The site on the thioredoxin-like protein Clot from Kingdonia uniflora posed a mixed chemical problem: a binder had to cover exposed hydrophobic side chains while accommodating nearby aspartates, arginines and polar loop residues. Every structure and effect described here was computed, and none was measured.

Target sequence: MPLKIVDATLSTFDQVFEKFKSENKPKFILFLADKNPSTNLSWCPDCVDAEPVIYKKLEASSDDLELLRAYVGDRPTWRNPHHPWRVDSKFKLKGVPTLVRWENDTINGRLEDHEAHIESKIDALLNGN

Starting binder, a 71-residue minibinder: QTPEERYEALLAAILAFFERLSLEEQKRMLRIVRELIRYADRNDVDEEIEDFLYDLYERLYVAYRASAAAQ

The target presented a loop carrying Asn36, Thr39, Leu41, Ser42, Trp43 and Cys44, a helix carrying Pro45, Asp46, Val48 and Asp49, and the helical residues Arg75 and Arg79. The starting binder met these with its second and third helices. Each variant was made from, and compared with, the parent sequence, meaning the best design up to that point.

The first variant, R34F with Y57N and Y61A, was predicted to be severely damaging and had no reliable pose. Binder Arg34 and Tyr57 had both bonded to target Asp49, while the two tyrosines covered target Pro45, Val48 and Leu41. Losing a salt bridge and much of that cover probably left too little to hold the helices in place.

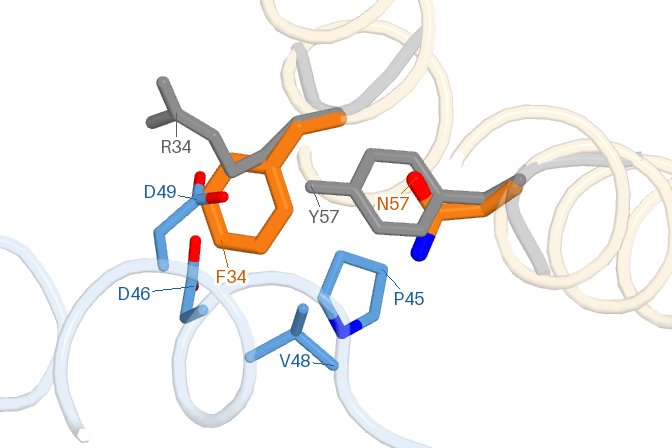
R34F and Y57N are laid onto the parent's pose near Pro45, Val48 and Asp49, with old side chains gray, new ones orange and target residues blue. These views use one predicted model apiece and draw its polar contacts as dashes; the text counts only contacts that most of the models share.

Combining E47R, E50D and E58Y gave a poorer predicted binder. Binder Arg47 lost the salt bridge to target Arg79, although Asp50 paired with both target arginines. Binder Tyr58 lay against target Thr39 without the glutamate's hydrogen bonds. The pose shifted, bringing helix 2 to target Asp113 and costing binder residues 61, 62 and 65 contacts.

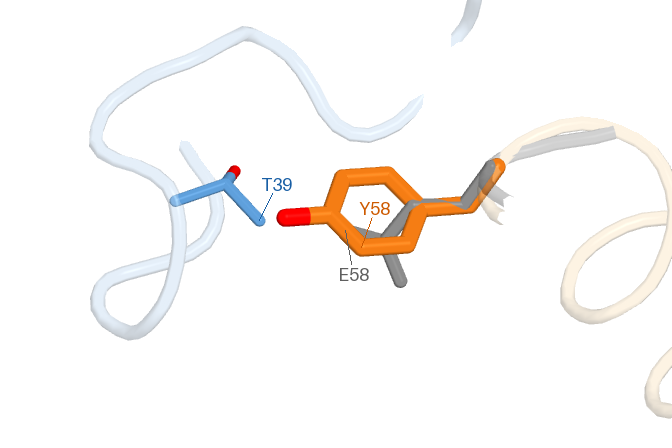
E58Y is shown beside target Thr39, with the old binder laid onto the new pose.

With I37L, R38K and E58G, the design was expected to be a much weaker binder, and its placement was uncertain. The first two mutations were conservative, at contacts with target Pro45 and Asp46. Glycine, however, removed the side chain bonded to target Asn36 and Thr39 and may have loosened helix 3.

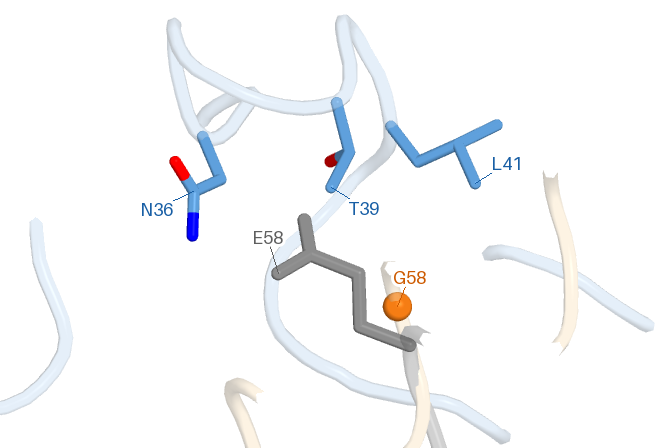
E58G is shown with target Asn36, Thr39 and Leu41.

P3E together with E58Y was expected to hurt. Binder position 3 made no lasting target contact before or after. Tyr58 again traded hydrogen bonds for packing on target Thr39, and the binder again moved to contact target Asp113. Its Glu50 lost target Arg75, and its Val62 and Arg65 lost Thr39, suggesting that the ring fitted poorly in this background.

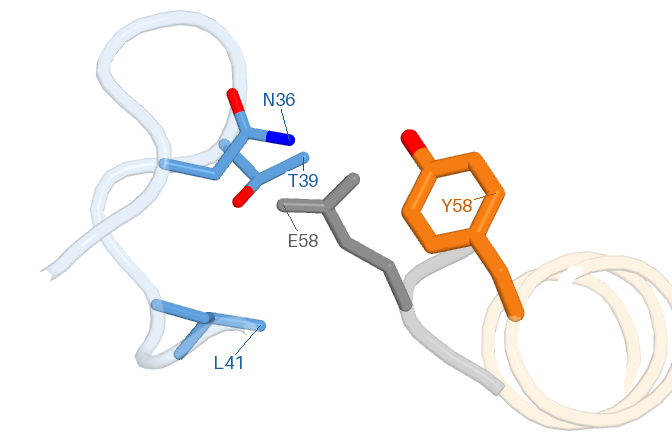
E58Y is shown with target Asn36, Thr39 and Leu41.

Y54F, E58K and V62H made a far poorer predicted binder, with no dependable pose. Binder Tyr54, which had rested on target Trp43, Pro45 and Arg75, lost its hydroxyl, while both Glu58 and Val62 changed beside target Thr39. Lysine cannot accept hydrogen bonds as glutamate does, but its share of the loss was unresolved.

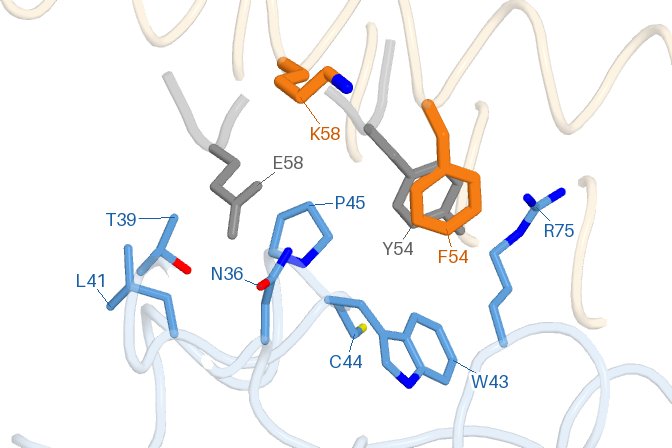
Y54F and E58K are shown with target Asn36, Thr39, Trp43, Pro45 and Arg75.

The pair Y54G and E58V was predicted to be highly damaging, and the complex could not be modelled with confidence. Glycine removed the ring over target Trp43 and Pro45, and valine could not hydrogen-bond to the target loop. Both also favor helices less than the residues they replaced.

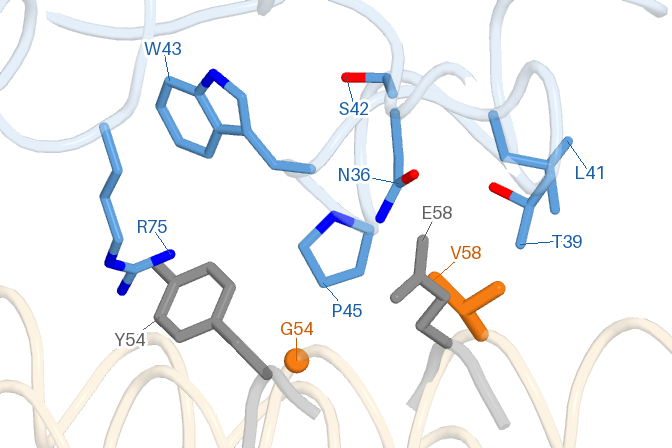
E58V and Y54G are shown with target Asn36, Thr39, Trp43, Pro45 and Arg75.

D41E, Y57W and R65L were together predicted to be advantageous, and this variant became the parent sequence. Binder Trp57 gave up the tyrosine's hydrogen bond to target Asp49, kept Pro45 and Val48, and reached Leu41. Binder Leu65 lost the arginine's bond to the target Thr39 backbone, and position 41 stayed out of contact. The larger ring plausibly buried enough hydrophobic surface to outweigh both losses.

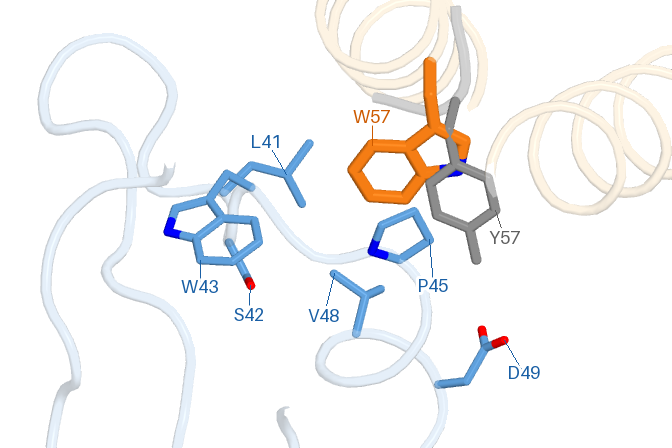
Y57W is shown with target Leu41, Pro45, Val48 and Asp49.

Adding A9E, E50V and E58Y was expected to give a stronger binder, and all three were carried forward. Binder Tyr58 now hydrogen-bonded to target Thr39 and covered Leu41, which binder Trp57 released, though the bond to target Asn36 was gone. Val50 only grazed target Arg75, giving up a salt bridge, and Glu9 made no steady contact. E58Y had twice accompanied a loss, so its value seemed to depend on neighbors, perhaps Trp57 or Val50.

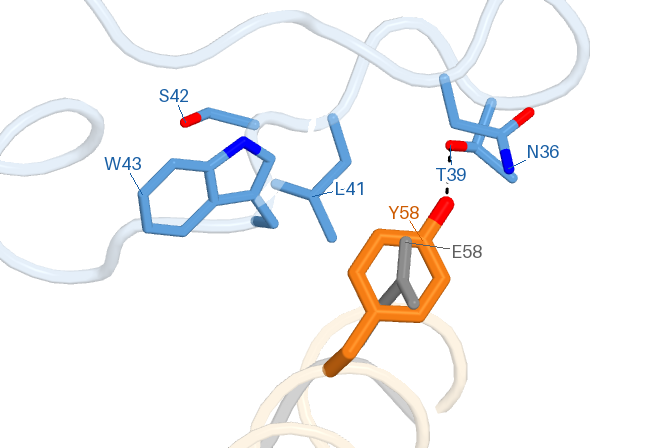
E58Y is shown with target Asn36, Thr39, Leu41 and Ser42.

Y54P, Y58E and Y61H were expected to hurt badly, and no trustworthy pose emerged. They replaced three tyrosines that had covered target Trp43, Pro45, Leu41 and Val48. Proline in the middle of helix 3 probably also distorted the backbone supporting that face.

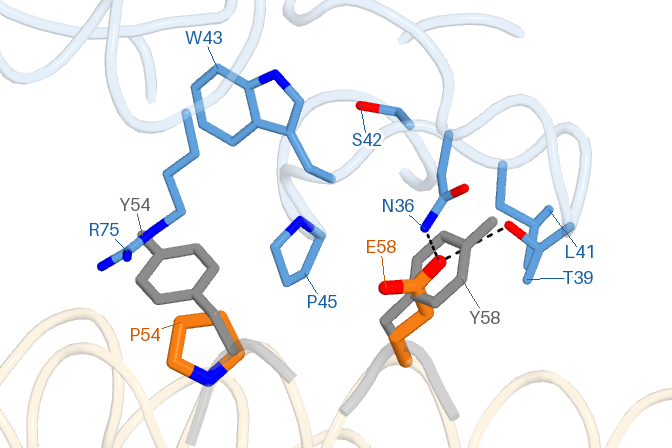
Y58E and Y54P are shown with target Thr39, Leu41, Trp43, Pro45 and Arg75.

A variant carrying R34E and Y61E was a much poorer predicted binder, without a settled position on the target. In the parent's pose, Glu34 would face the like charge of target Asp49, and Glu61 would put a carboxylate against target Leu41 and Val48. Either mismatch could have contributed.

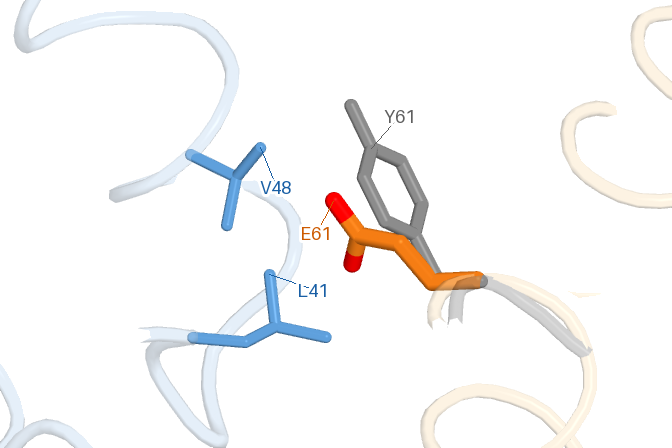
Y61E is laid onto the parent's pose beside target Leu41 and Val48.

R34Y, V50I and Y54F were predicted to be very damaging, again leaving the pose uncertain. Tyrosine could not replace binder Arg34's salt bridge to target Asp49, whereas Val50 had scarcely met the target. Y54F had now appeared in two large losses, but its companion mutations left the role of the hydroxyl open.

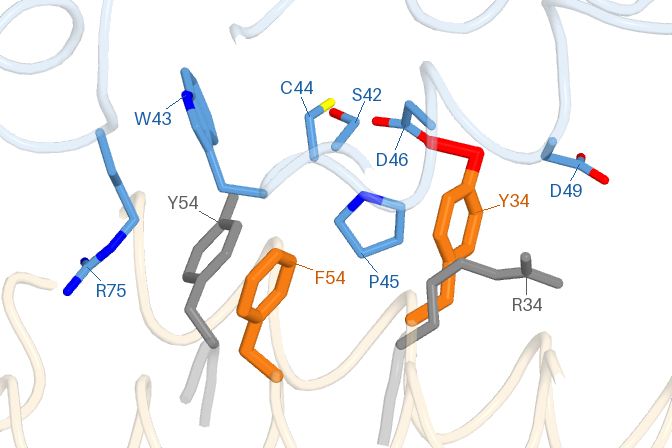
Y54F and R34Y are shown with target Trp43, Pro45, Asp49 and Arg75.

For I37L with E47D, the expectation was a weaker binder. Leu37 sat more fully on target Pro45, and binder Arg34 gained a salt bridge to target Asp46. Yet Asp47 only brushed target Arg75 and Arg79, apparently too short to keep the glutamate's salt bridge.

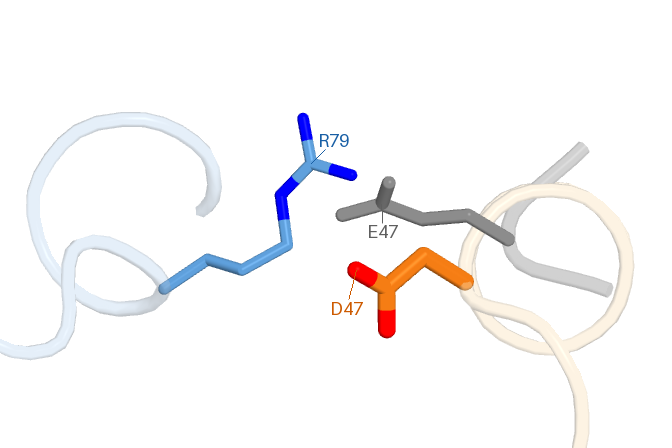
E47D is shown beside target Arg79.

R38Y, E47R and W57Y were expected to hurt substantially. Binder Tyr38 lost the salt bridge to target Asp46, and Arg47 placed a positive charge next to target Arg79. Where binder Trp57 had spanned target Cys44, Pro45 and Val48, tyrosine retained only Pro45. Charge pairing and packing thus suffered together.

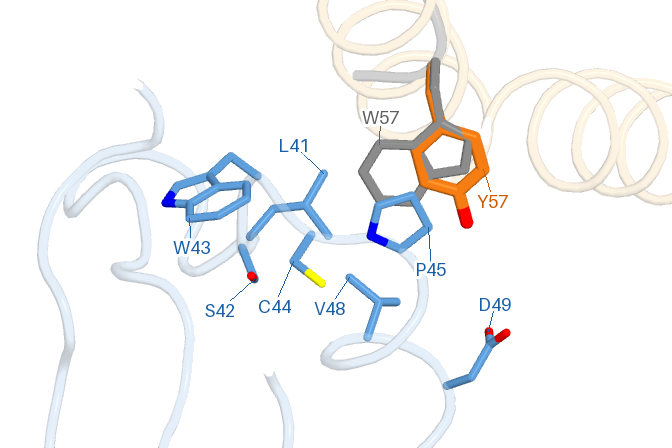
W57Y is shown with target Cys44, Pro45, Val48 and Asp49.

I37Q and E47M were predicted to be tolerated, with no clear change, so the parent sequence was retained. Binder Gln37 touched target Pro45 as lightly as isoleucine had. Met47 replaced the salt bridge with packing along target Arg79, and binder Arg34 picked up target Asp46. These contacts may have compensated, suggesting that position 47 did not strictly need a charge.

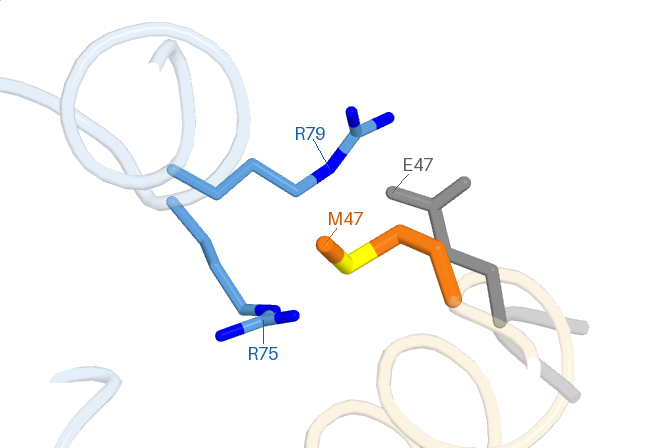
E47M is shown with target Arg75 and Arg79.

V50E with Y58R produced a poorer predicted binder. This was despite new salt bridges from binder Glu50 to target Arg75 and Arg79, and from binder Arg34 to target Asp46. Arg58 lost the hydrogen bond to target Thr39 and hardly reached Leu41, while binder Trp57 slipped off target Cys44. The fit against the loop seemed to matter more than extra exposed ion pairs.

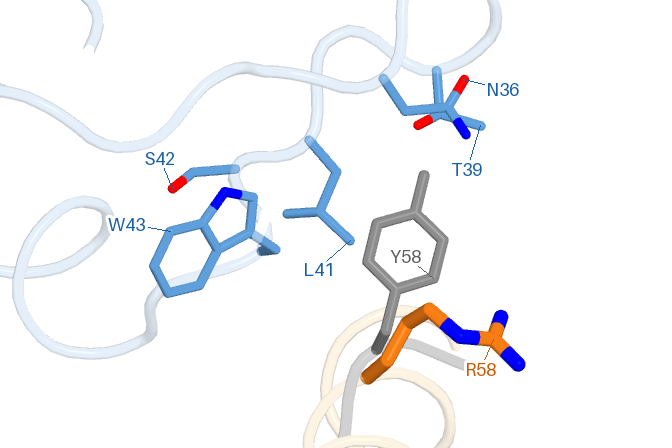
Y58R is shown with target Thr39, Leu41 and Ser42.

Introducing R38I and W57I was expected to give a far weaker binder, and no credible pose was found. Isoleucine at binder position 38 could not pair with target Asp46. At 57 it offered a compact, branched side chain where a broad ring had covered target Cys44, Pro45 and Val48.

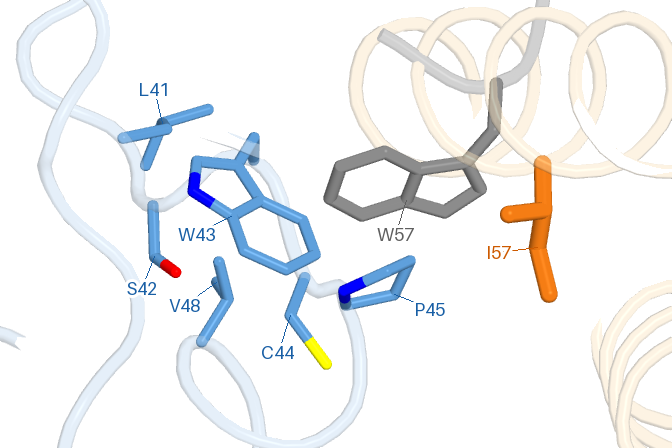
W57I is shown with target Cys44, Pro45 and Val48.

The mutations I37E and Y54Q were predicted to be strongly damaging, with the binding mode left in doubt. Glutamine lacked binder Tyr54's flat surface for target Trp43, Pro45 and Arg75. Glu37 may also have brought unwelcome negative charge near the target's aspartates.

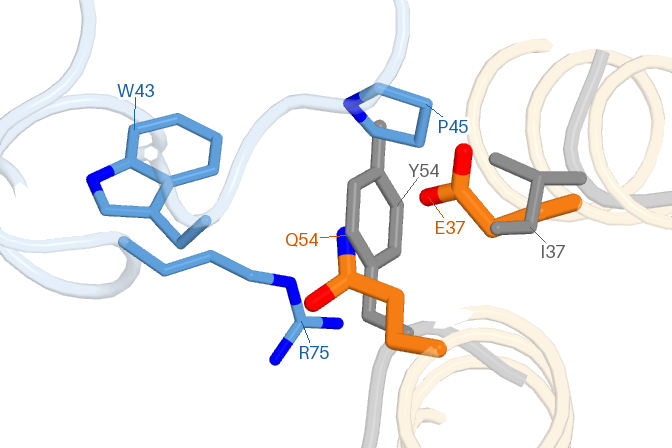
Y54Q and I37E are shown with target Trp43, Pro45 and Arg75.

V50Q alongside W57I yielded a far poorer predicted binder. Binder Ile57 held only target Pro45, and binder Tyr61 left target Leu41 while gaining a hydrogen bond to Asp49. Other new contacts, including binder Gln50's hydrogen bond to target Arg75, apparently could not make up for the lost hydrophobic cover.

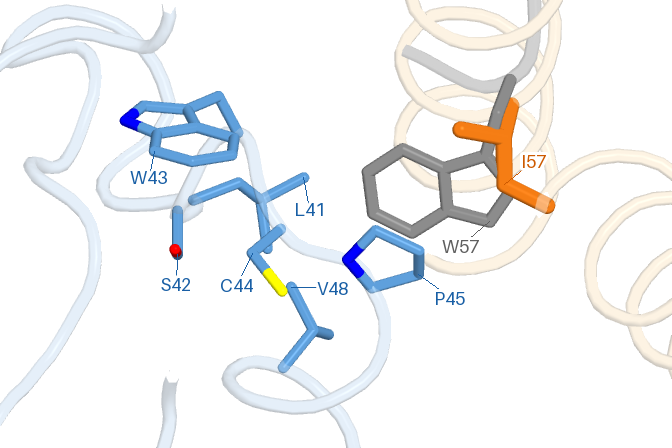
W57I is shown with target Leu41, Cys44, Pro45 and Val48.

R34K and V62L were expected to help, and both were kept. Binder Lys34 preserved the arginine's packing on target Pro45 and its salt bridge to Asp49. Leu62 settled against target Thr39 and Leu41, which valine had only skimmed. That longer reach was the likelier source of the gain, although neither mutation was tried alone.

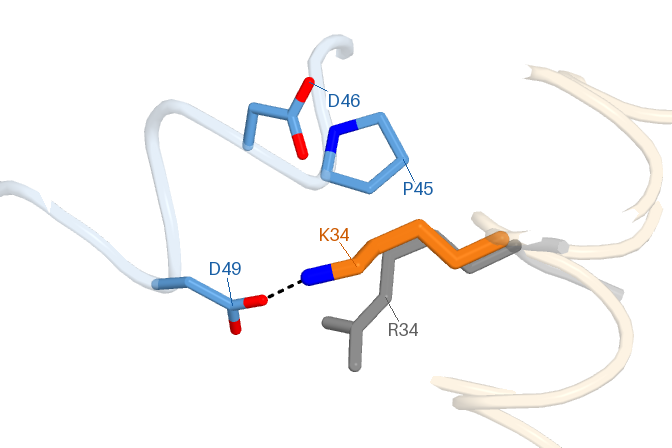
R34K is shown with target Pro45, Asp46 and Asp49.

This variant was the best overall, a far better predicted binder than the starting design, with a confidently modelled interface. It carried A9E, R34K, D41E, E50V, Y57W, E58Y, V62L and R65L.

Final binder: QTPEERYEELLAAILAFFERLSLEEQKRMLRIVKELIRYAERNDVDEEIVDFLYDLWYRLYLAYLASAAAQ

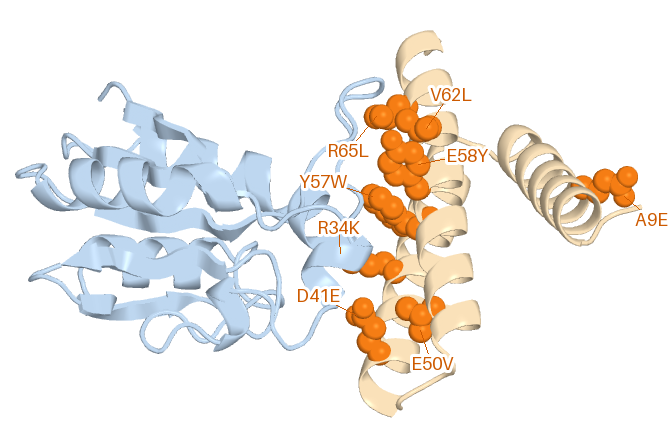
The final complex is shown with the target pale blue, the binder pale orange and side chains that differ from the start as orange spheres.

The predictions favored a continuous, largely aromatic face on binder helix 3. Tyr54 covered target Trp43, Pro45 and Arg75, and Trp57 spanned target Cys44, Pro45 and Val48. Tyr58 hydrogen-bonded to target Thr39 and lay on Leu41 and Ser42, though it accompanied a gain only with Trp57 and Val50 present. Tyr61 covered target Leu41 and Val48, and Leu62 closed the edge at Thr39 and Leu41.

Around that face, the models favored lysine or arginine at binder position 34 for target Asp49, and a long side chain at 47, glutamate or methionine, for target Arg79. Binder Asp51, never varied, paired with target Arg75, while position 50 did not need a charge. The predictions argued against replacing Tyr54 or Tyr61, shrinking Trp57, removing the positive charge at 34, placing arginine or aspartate at 47, and putting glycine or proline in helix 3. Because mutations always came in groups, these preferences remained inferences about individual positions.